Tuning a minibinder against the ribosome-associated inhibitor RaiA

The target is RaiA, a ribosome-associated translation inhibitor from Candidatus Chromulinivorax destructor. The site is its largely hydrophobic N-terminal stretch, modelled mostly as strand, plus part of a nearby helix. Nothing here is measured in the lab: all structures and binding effects are computational predictions.

Target sequence: MIIALISYVLFNKGYFMHIKITYRAMDHSATIEKYVRAEVATFEQLFKREEGKPSVEVILQGHTKENHFTVEFVVKSGAYSASARVEGKDVFATIHDATHNITQQIIKQKGKMLDKEHHRPKMQ

Starting binder, 83 residues: MSREEIFEMVMEVVVELLEEAGDNDVSLEVELGGESMEAEREEGESFEDLVRKARRKLRRLFRKVSDENLNGAARITAEIREN

This is the structural model for those sequences.
């Protein structure tokens, strides 16, 4: 009985970003894996090398009796932390909704960090 | 990154996955630079022996991969099965 299938992807472009994808109560799918990687790539550009090594954990869980999926993303770097848990009947749409949520969280955090790093002196 | 630094980073993930499998059956696959290797726990094989086997196979894989192709993505997959 398969307990879990776990896939890491390591990028060597001057730093490593890795993606851990865990499939639970559902079959592994190369199509789903490719889609997750494409979606993660859309927000990868939000991370700068000097902000720490980013990691992405994705948990895909099937609910066969209920004919739906749960998708959870946990994204961490030295500068940012975001998580999202989304349910839906279409695994691709559900993954997209989760990555959209993550992207908005990271953009919000980047705005706050930029304000702190480029703090304008208070005018007296 | 040097060839050896890339090798050790991949091995860190391999060890982490094999640790996560515990005493369960596990099949490991590494794909890099158009090459692949597989390692599976054999009956009675200790964690240390499995890690040593995976390291040997990964070293063999790295000898097949050119320096140019080592800059691509590495994919490391573990299938963990209840025994």
């Amino acid at each position: 009985m398969i307990i879990a299938l776990i896939s890491y992807v390591l990028f060597n472009k001057g730093y490593f970003m890795h993606i851990k994808i865990t499939y639970r109560a559902m079959d592994h799918s190369a199509t789903i894996e490719k889609y997750v990687r494409a979606e993660v790539a859309t927000f990868e550009q939000l991370f700068k090398r000097e902000e720490g090594k980013p990691s992405v954990e994705v948990i895909l869980q099937g609910h066969t009796k209920e004919n739906h999926f749960t998708v959870e993303f946990v994204v961490k770097s030295g500068a940012y932390s975001a998580s999202a848990r989304v349910e839906g009947k279409d695994v691709f749409a559900t993954i997209h909704d989760a990555t959209h949520n993550i992207t908005q969280q990271i953009i919000k955090q980047k705005g706050k960090m930029l304000d702190k790093e480029h703090h304008r002196p208070k005018m007296q | 990154m040097s060839r050896e630094e890339i090798f050790e980073m991949v091995m860190e993930v391999v060890v982490e996955l094999l640790e996560e499998a515990g005493d369960n059956d596990v099949s490991l696959e590494v794909e890099l630079g158009g090459e692949s290797m597989e390692a599976e726990r054999e009956e009675g094989e200790s964690f240390e022996d499995l890690v040593r086997k995976a390291r040997r196979k990964l070293r063999r894989l790295f000898r097949k991969v050119s320096d140019e192709n080592l800059n691509g993505a590495a994919r490391i997959t573990a299938e963990i099965r209840e025994n």

The binder's third strand pairs with the target's N-terminal stretch, and its first helix lies against target I6, Y8, L10 and F16. Each step mutates the best design so far, which I call the parent. Mutations always refer to the binder, and target residues are labelled as such.

Step 1 is L17F/R75E/A78R/E82I. Helix residue L17 rests on target I6 and Y8, and strand residue R75 forms a salt bridge with target E33. A78 and E82 make backbone hydrogen bonds with target I6 and M1 respectively, and E82 also touches target I3. The set is predicted to be highly detrimental to binding, so the parent stays. No reliable complex emerges. Reversing a salt-bridge charge and putting arginine beside a hydrophobic residue are both plausible causes, but they cannot be separated here.

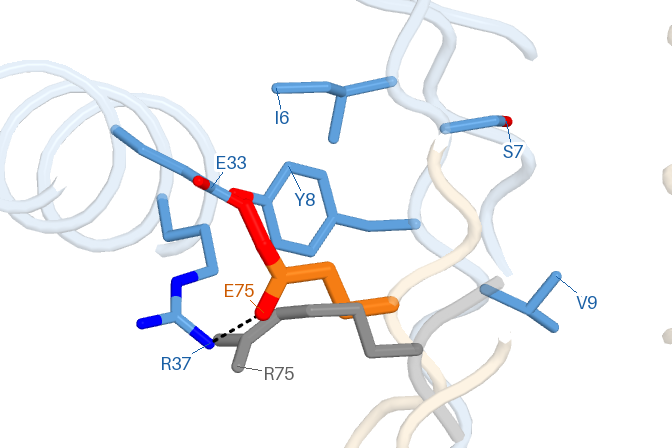
R75E near target Y8, V9, E33 and R37, with the old side chain in gray, the new one in orange and target residues in blue. The close-ups each come from a single predicted structure, whose polar contacts are dashed; the text counts only contacts that most of the models share.

Step 2 is E79V/E82G. In the strand, E79 contacts target I2, while E82, in the loop beyond, holds target M1 and I3. Binding drops, per the model, and the pair is discarded. The binder again cannot be placed with confidence. Glycine may loosen the end of the strand pairing, though valine could share the blame.

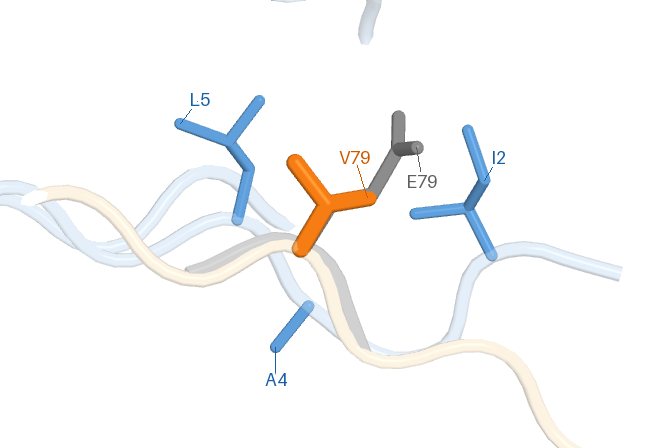
E79V near target I2, A4 and L5, with the variant superimposed on the earlier design's pose.

Step 3 is M9R/V13F, both in the first helix. M9 sits against target F16, and V13 against target Y8 and L10. With these mutations, predicted affinity climbs, giving a new parent. F13 keeps the valine's partners and reaches target H18, while R9 only grazes target Y15 and F16. The larger ring probably covers the hydrophobic patch better, but neither mutation is tested alone.

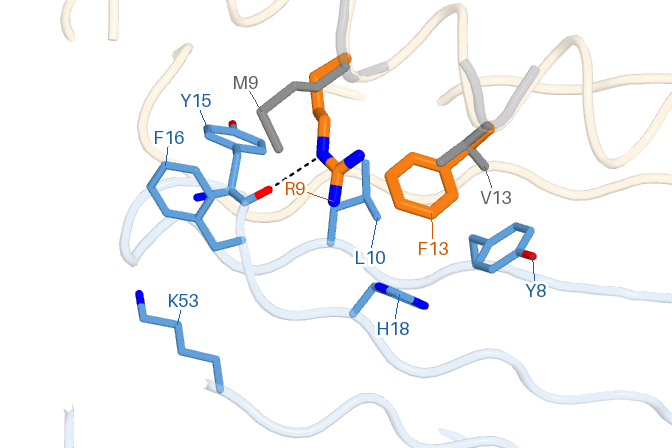
V13F and M9R, with target Y8, L10, Y15, F16 and H18.

Step 4 is I6M, at a first-helix residue that leans on target Y15. Modelled binding is better than the parent's, so M6 is carried forward. The methionine has no persistent contact with the target, so the contacts do not explain the gain.

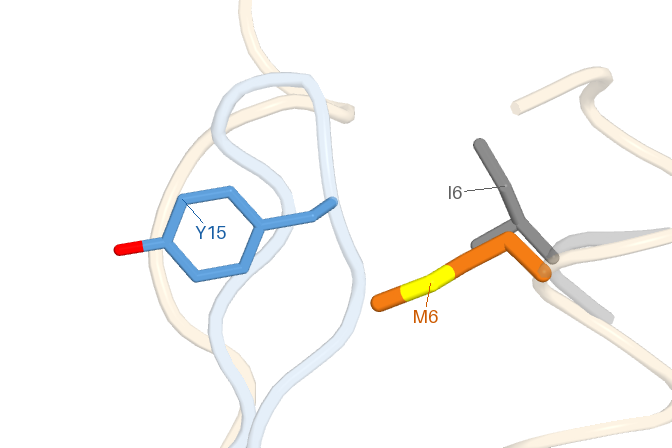
I6M beside target Y15.

Step 5 is A73P, in the loop leading into the third strand, where alanine only brushes target L10 and R37. This is predicted to benefit binding, and it joins the parent. P73 lightly touches target V9, L10 and F11. Binder M6 and R9 now reach target L10, and R75 pairs with target E44, while some contacts with target F16 and H18 disappear. Proline restricts the backbone, so it may preset the entry into the strand.

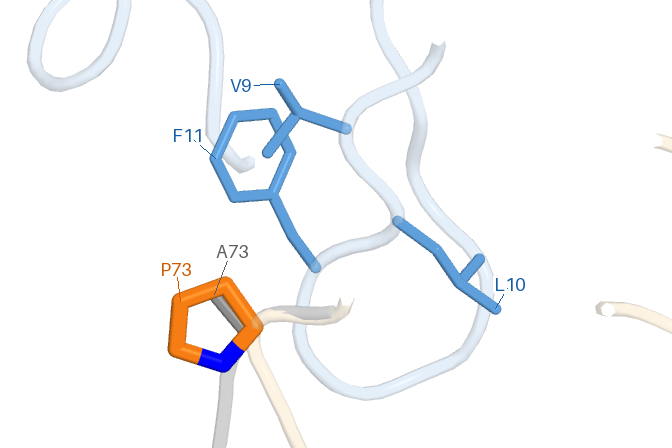
A73P with target V9, L10 and F11, the old binder overlaid on the new pose.

Step 6 is K53R/E79Y. K53, in the second helix, has no lasting target contact. E79 lies against target I2 and L5, close to the like charge of target E33. The model has binding falling, and the parent is unchanged. R53 stays out of the interface, Y79 contacts only target L5, and binder R75 loses its bridge to target E44 and sits near target R37. That repulsion might outweigh the one removed, but neither mutation can be singled out.

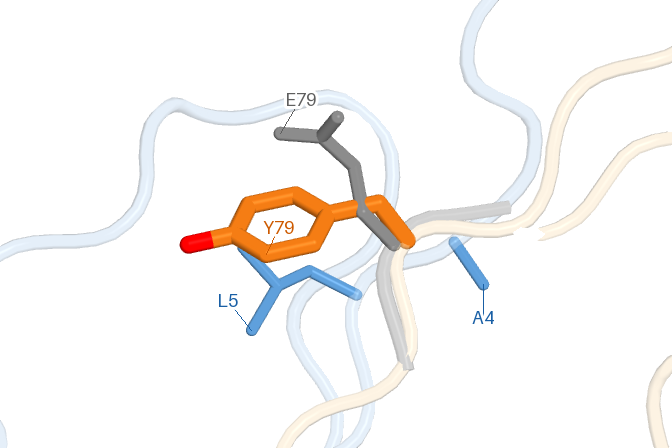
E79Y with target A4 and L5, the old binder overlaid on the new pose.

Step 7 is A21Y/N71D/A78V/E79Y. A21, in the first helix, makes no regular contact, and N71, in the third, grazes target F11 and N12. A78 pairs with the backbone of target I6, and E79 sits by target I2, L5 and E33. Here predicted affinity rises, and all four mutations are kept. Y21 and V78 both press on target I6, with the backbone pairing intact, while D71 just brushes target N12. Y79 lies against target I2, L5 and E33 and hydrogen bonds to that glutamate. Better burial of target I6 and an acid exchanged for a hydrogen-bond donor both make sense. Still, E79Y also appears in the unsuccessful step 6, so the credit belongs to the set.

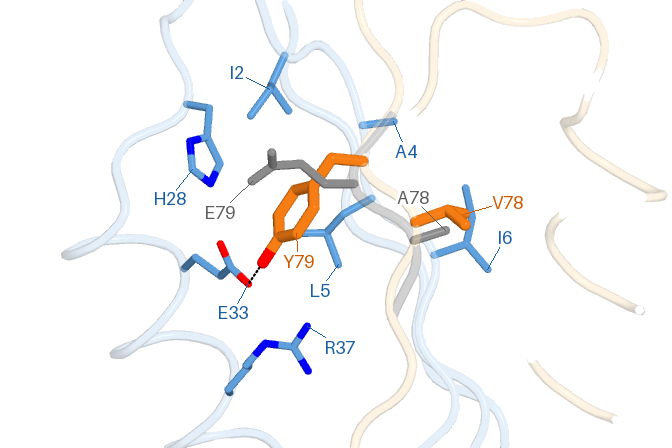
E79Y and A78V, with target I2, L5, I6, E33 and R37.

Step 8 is E16H/P73K. Helix residue E16 touches and hydrogen bonds to target Y8, and P73 now rests on target V9 and F11. Predicted binding is far worse than the parent's, so both are rejected. K73 keeps those contacts and adds a salt bridge to target E44, but H16 hardly reaches target Y8. Losing the hydrogen bond, the proline's rigidity or both probably costs more than the bridge returns.

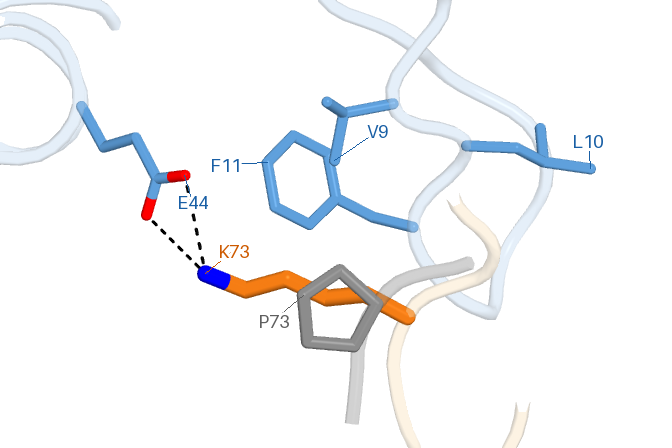
P73K with target V9, L10, F11 and E44.

Step 9 is I80M. This strand residue pairs with the backbone of target I3 and A4 and nestles against both, as well as target I6. The mutation is predicted to harm binding severely and is dropped. M80 touches only target I3, its backbone bonds vanish and the pose shifts. Isoleucine is beta-branched and favors strands, so flexible methionine may hold the register less well.

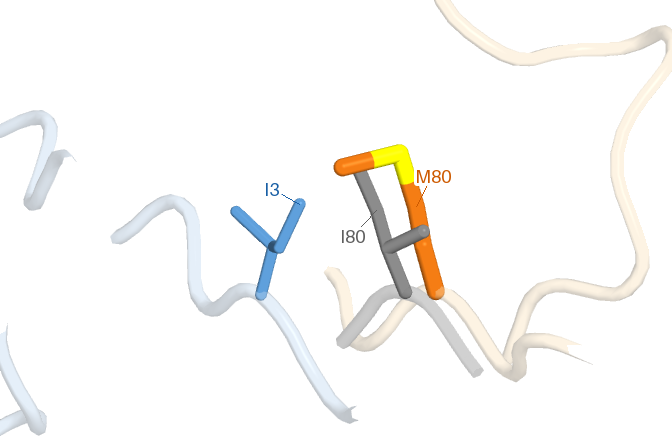
I80M with target I3, the old binder overlaid on the new pose.

Step 10 is R9P/I76L. R9 now lies on target L10, while strand residue I76 hydrogen bonds to target S7 and Y8 and rests on the tyrosine. Binding plunges in the model, and the parent stands. P9 makes no stable contact. L76 keeps its backbone bond to target Y8 but packs against target L10 instead, and binder E16 lets go of target Y8. Proline within a helix is an obvious suspect, though leucine's different shape may contribute.

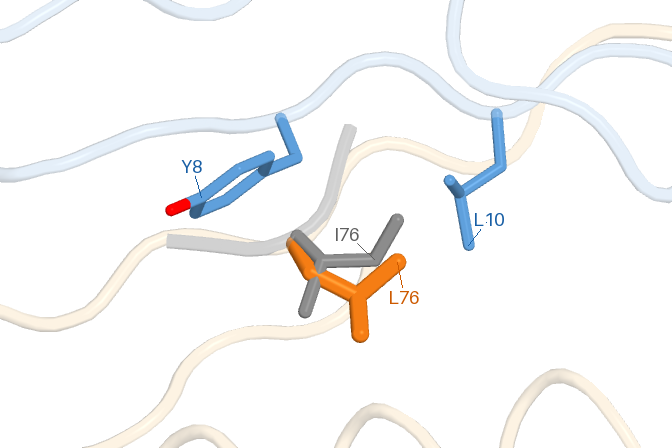
I76L with target Y8 and L10.

Step 11 is R81I, at the end of the strand, where arginine lies along target M1 and I2. Predicted affinity is about preserved, and the parent keeps R81. I81 touches the same residues only faintly, which suggests that neither the charge nor close packing is essential here.

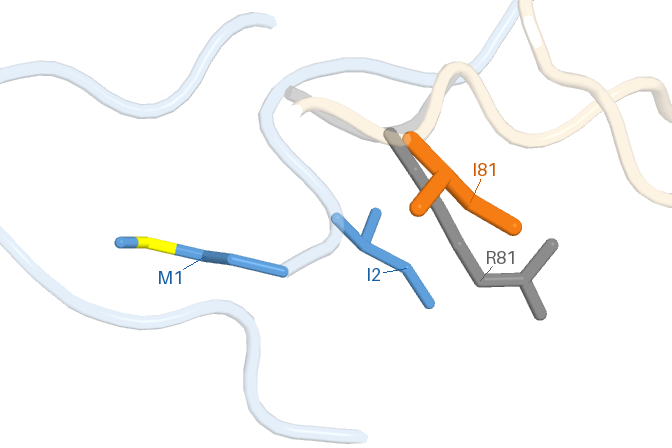
R81I with target M1 and I2.

Step 12 is F13V/R75W/T77L/I80W. F13 covers target Y8, L10 and F16, and R75 touches target V9, near target R37. T77 contacts target L5 and S7 and hydrogen bonds to target S7 and R37, while I80 grips target I3, A4 and I6. Computed binding is much worse than the parent's, so none is kept. V13 merely skims target S7 and F16. W75 and L77 both land on target I6 and R37, without the threonine's hydrogen bonds, and W80 loses the pairing with target A4. The added bulk seems to rearrange the strand interface just as the helix loses its hold.

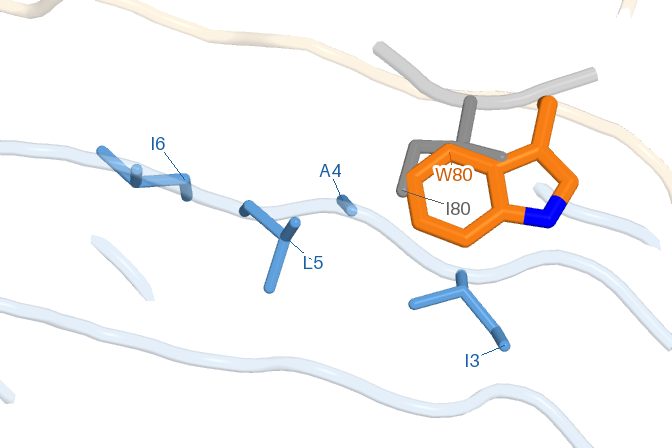
I80W with target I3, A4, L5 and I6.

Step 13 is A74I, at the start of the strand, where alanine pairs with the backbone of target L10. This is predicted to be very damaging to binding and is set aside. I74 loses that hydrogen bond and makes only glancing contact with target V9 and L10. There is probably too little room for a branched side chain when the backbones are close enough to pair.

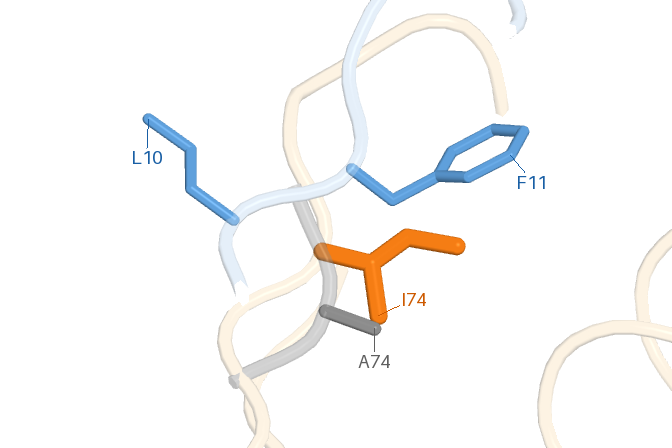
A74I with target L10 and F11.

Step 14 is L17V/A74V/R75N/R81Q. L17 sits on target I6 and Y8, A74 pairs with target L10, R75 touches target V9, and R81 lies along target M1 and I2. Binding falls steeply, per the model, leaving the parent in place. There is no trustworthy pose to inspect. Branching at 74 would fit step 13, but any of the others could also matter.

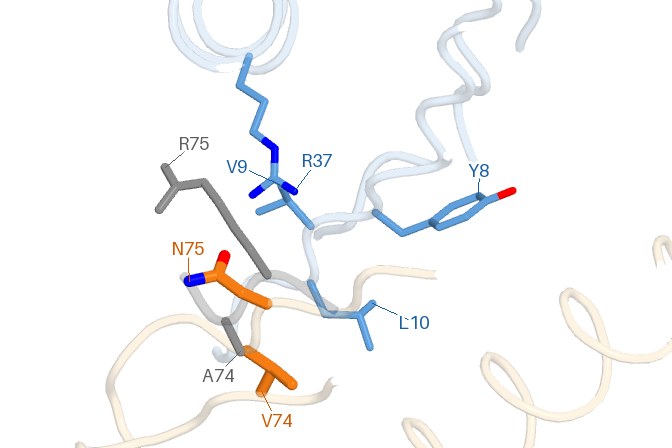
A74V and R75N, with target Y8, V9, L10 and R37.

Step 15 is P73N, replacing the loop proline that rests on target V9 and F11. Predicted affinity slips a long way, and proline stays. N73 contacts target L10 instead, and binder I76 loses its hydrogen bond to target S7. A polar, more flexible residue likely suits this hydrophobic spot poorly.

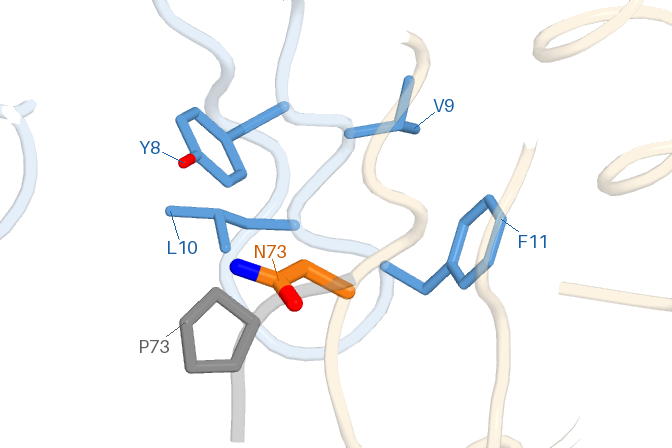
P73N with target Y8, V9, L10 and F11.

Step 16 is F13L, at the helix position covering target Y8, L10 and F16. Modelled binding is on par with the parent's, and F13 is retained. Leucine reaches the same residues, with small gains and losses elsewhere. A sizeable hydrophobic side chain appears to be enough, with no need for a ring.

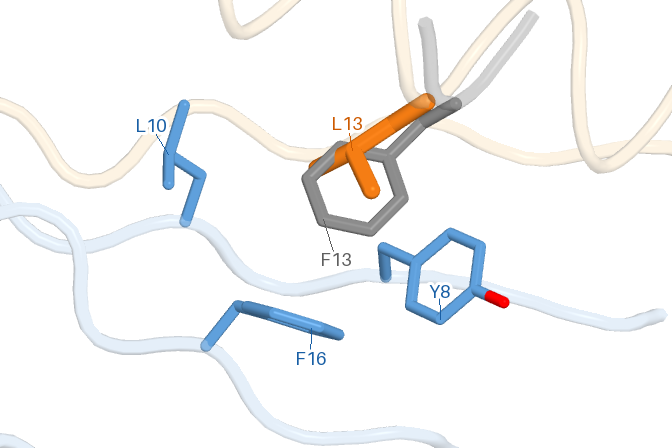
F13L with target Y8, L10 and F16.

Step 17 is P73M, again at the proline against target V9 and F11. It is predicted to be detrimental to binding and is not adopted. M73 keeps both partners, so the contacts alone do not explain the loss. Together with alanine and asparagine, this suggests that hydrophobic contact helps but proline's backbone constraint adds something more.

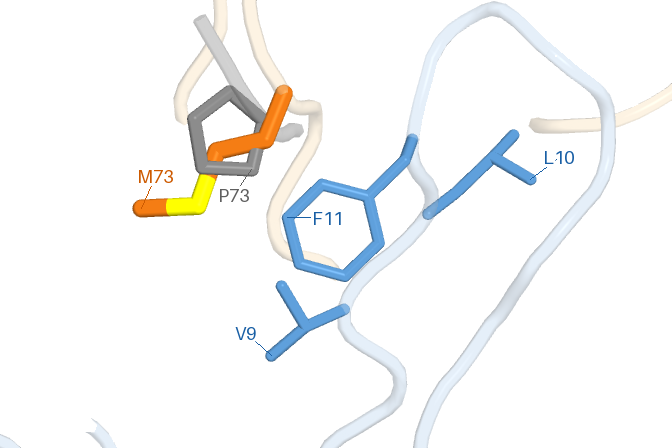
P73M with target V9, L10 and F11.

Step 18 is E82V. This loop glutamate pairs with the backbone of target M1 and leans on target I3. Binding drops sharply in the model, so E82 remains. V82 keeps the backbone bond but touches target M1 rather than I3, and distant helix contacts with target Y8 and L10 are lost. Valine may be too short to reach target I3, although that hardly explains so large an effect.

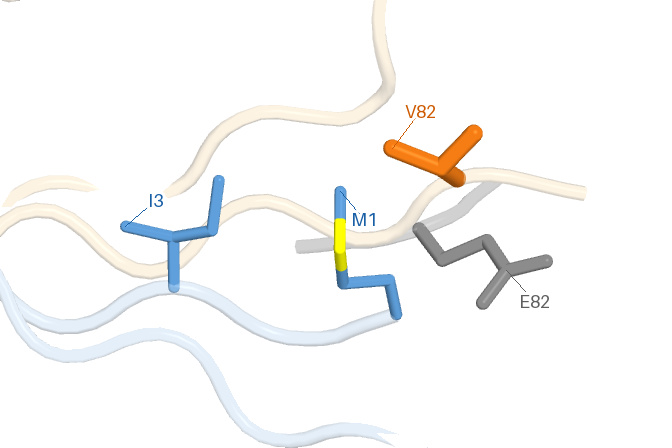
E82V with target M1 and I3.

Step 19 is R9G, removing the helix side chain that lies on target L10. Predicted affinity falls heavily, and the mutation is rejected. G9 has no lasting contact, and binder V78 and I80 both stop packing against target I6. Like proline, glycine is a poor helix former and cannot replace arginine's long aliphatic stem, so either effect could be responsible.

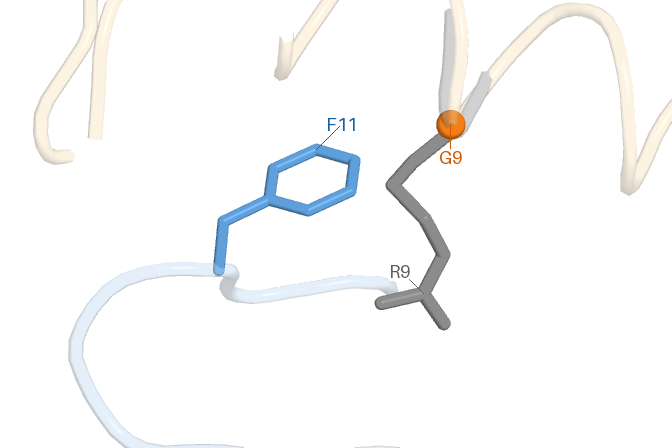
R9G with target F11, the old binder overlaid on the new pose.

The best design overall comes from step 7 and carries I6M/M9R/V13F/A21Y/N71D/A73P/A78V/E79Y. It is predicted to bind far better than the starting design, with a confidently modelled interface.

Final binder: MSREEMFERVMEFVVELLEEYGDNDVSLEVELGGESMEAEREEGESFEDLVRKARRKLRRLFRKVSDENLDGPARITVYIREN

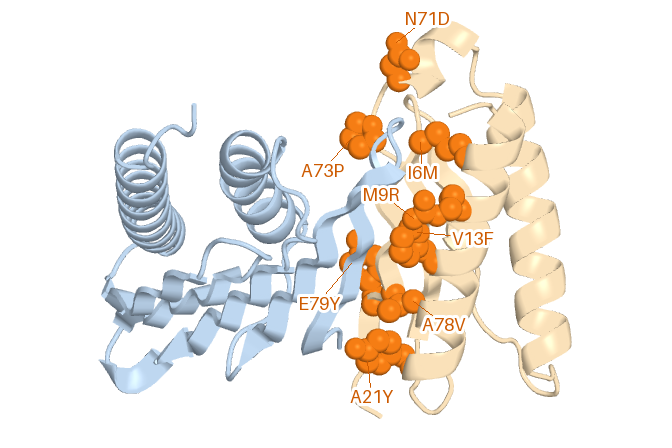
The final complex, with the target in pale blue, the binder in pale orange and side chains that differ from the start as orange spheres.

What the predictions favor against this target is a binder strand paired along target M1 to L10, with a helix covering the hydrophobic side chains beside it. The backbone pairing runs through binder positions 74, 76, 78, 80 and 82. The clearest preferences are proline at 73, a small residue at 74, isoleucine at 80 and glutamate over valine at 82. On the helix, position 13 takes phenylalanine or leucine over target Y8, L10 and F16, and position 9 does well with a long, helix-friendly side chain. Methionine is preferred to isoleucine at 6 for unclear reasons, while 81 tolerates isoleucine.

Other features are supported only by combined mutations: L17, Y21 and V78 around target I6, E16 and I76 at target Y8, T77 bonding to target S7 and R37, and Y79 bonding to target E33. The models argue against glycine or proline at 9, branching at 74 and loading the strand with bulky residues. An extra salt bridge or hydrophobic contact does not by itself mean better predicted binding, particularly when the strand pairing or the helix contacts suffer.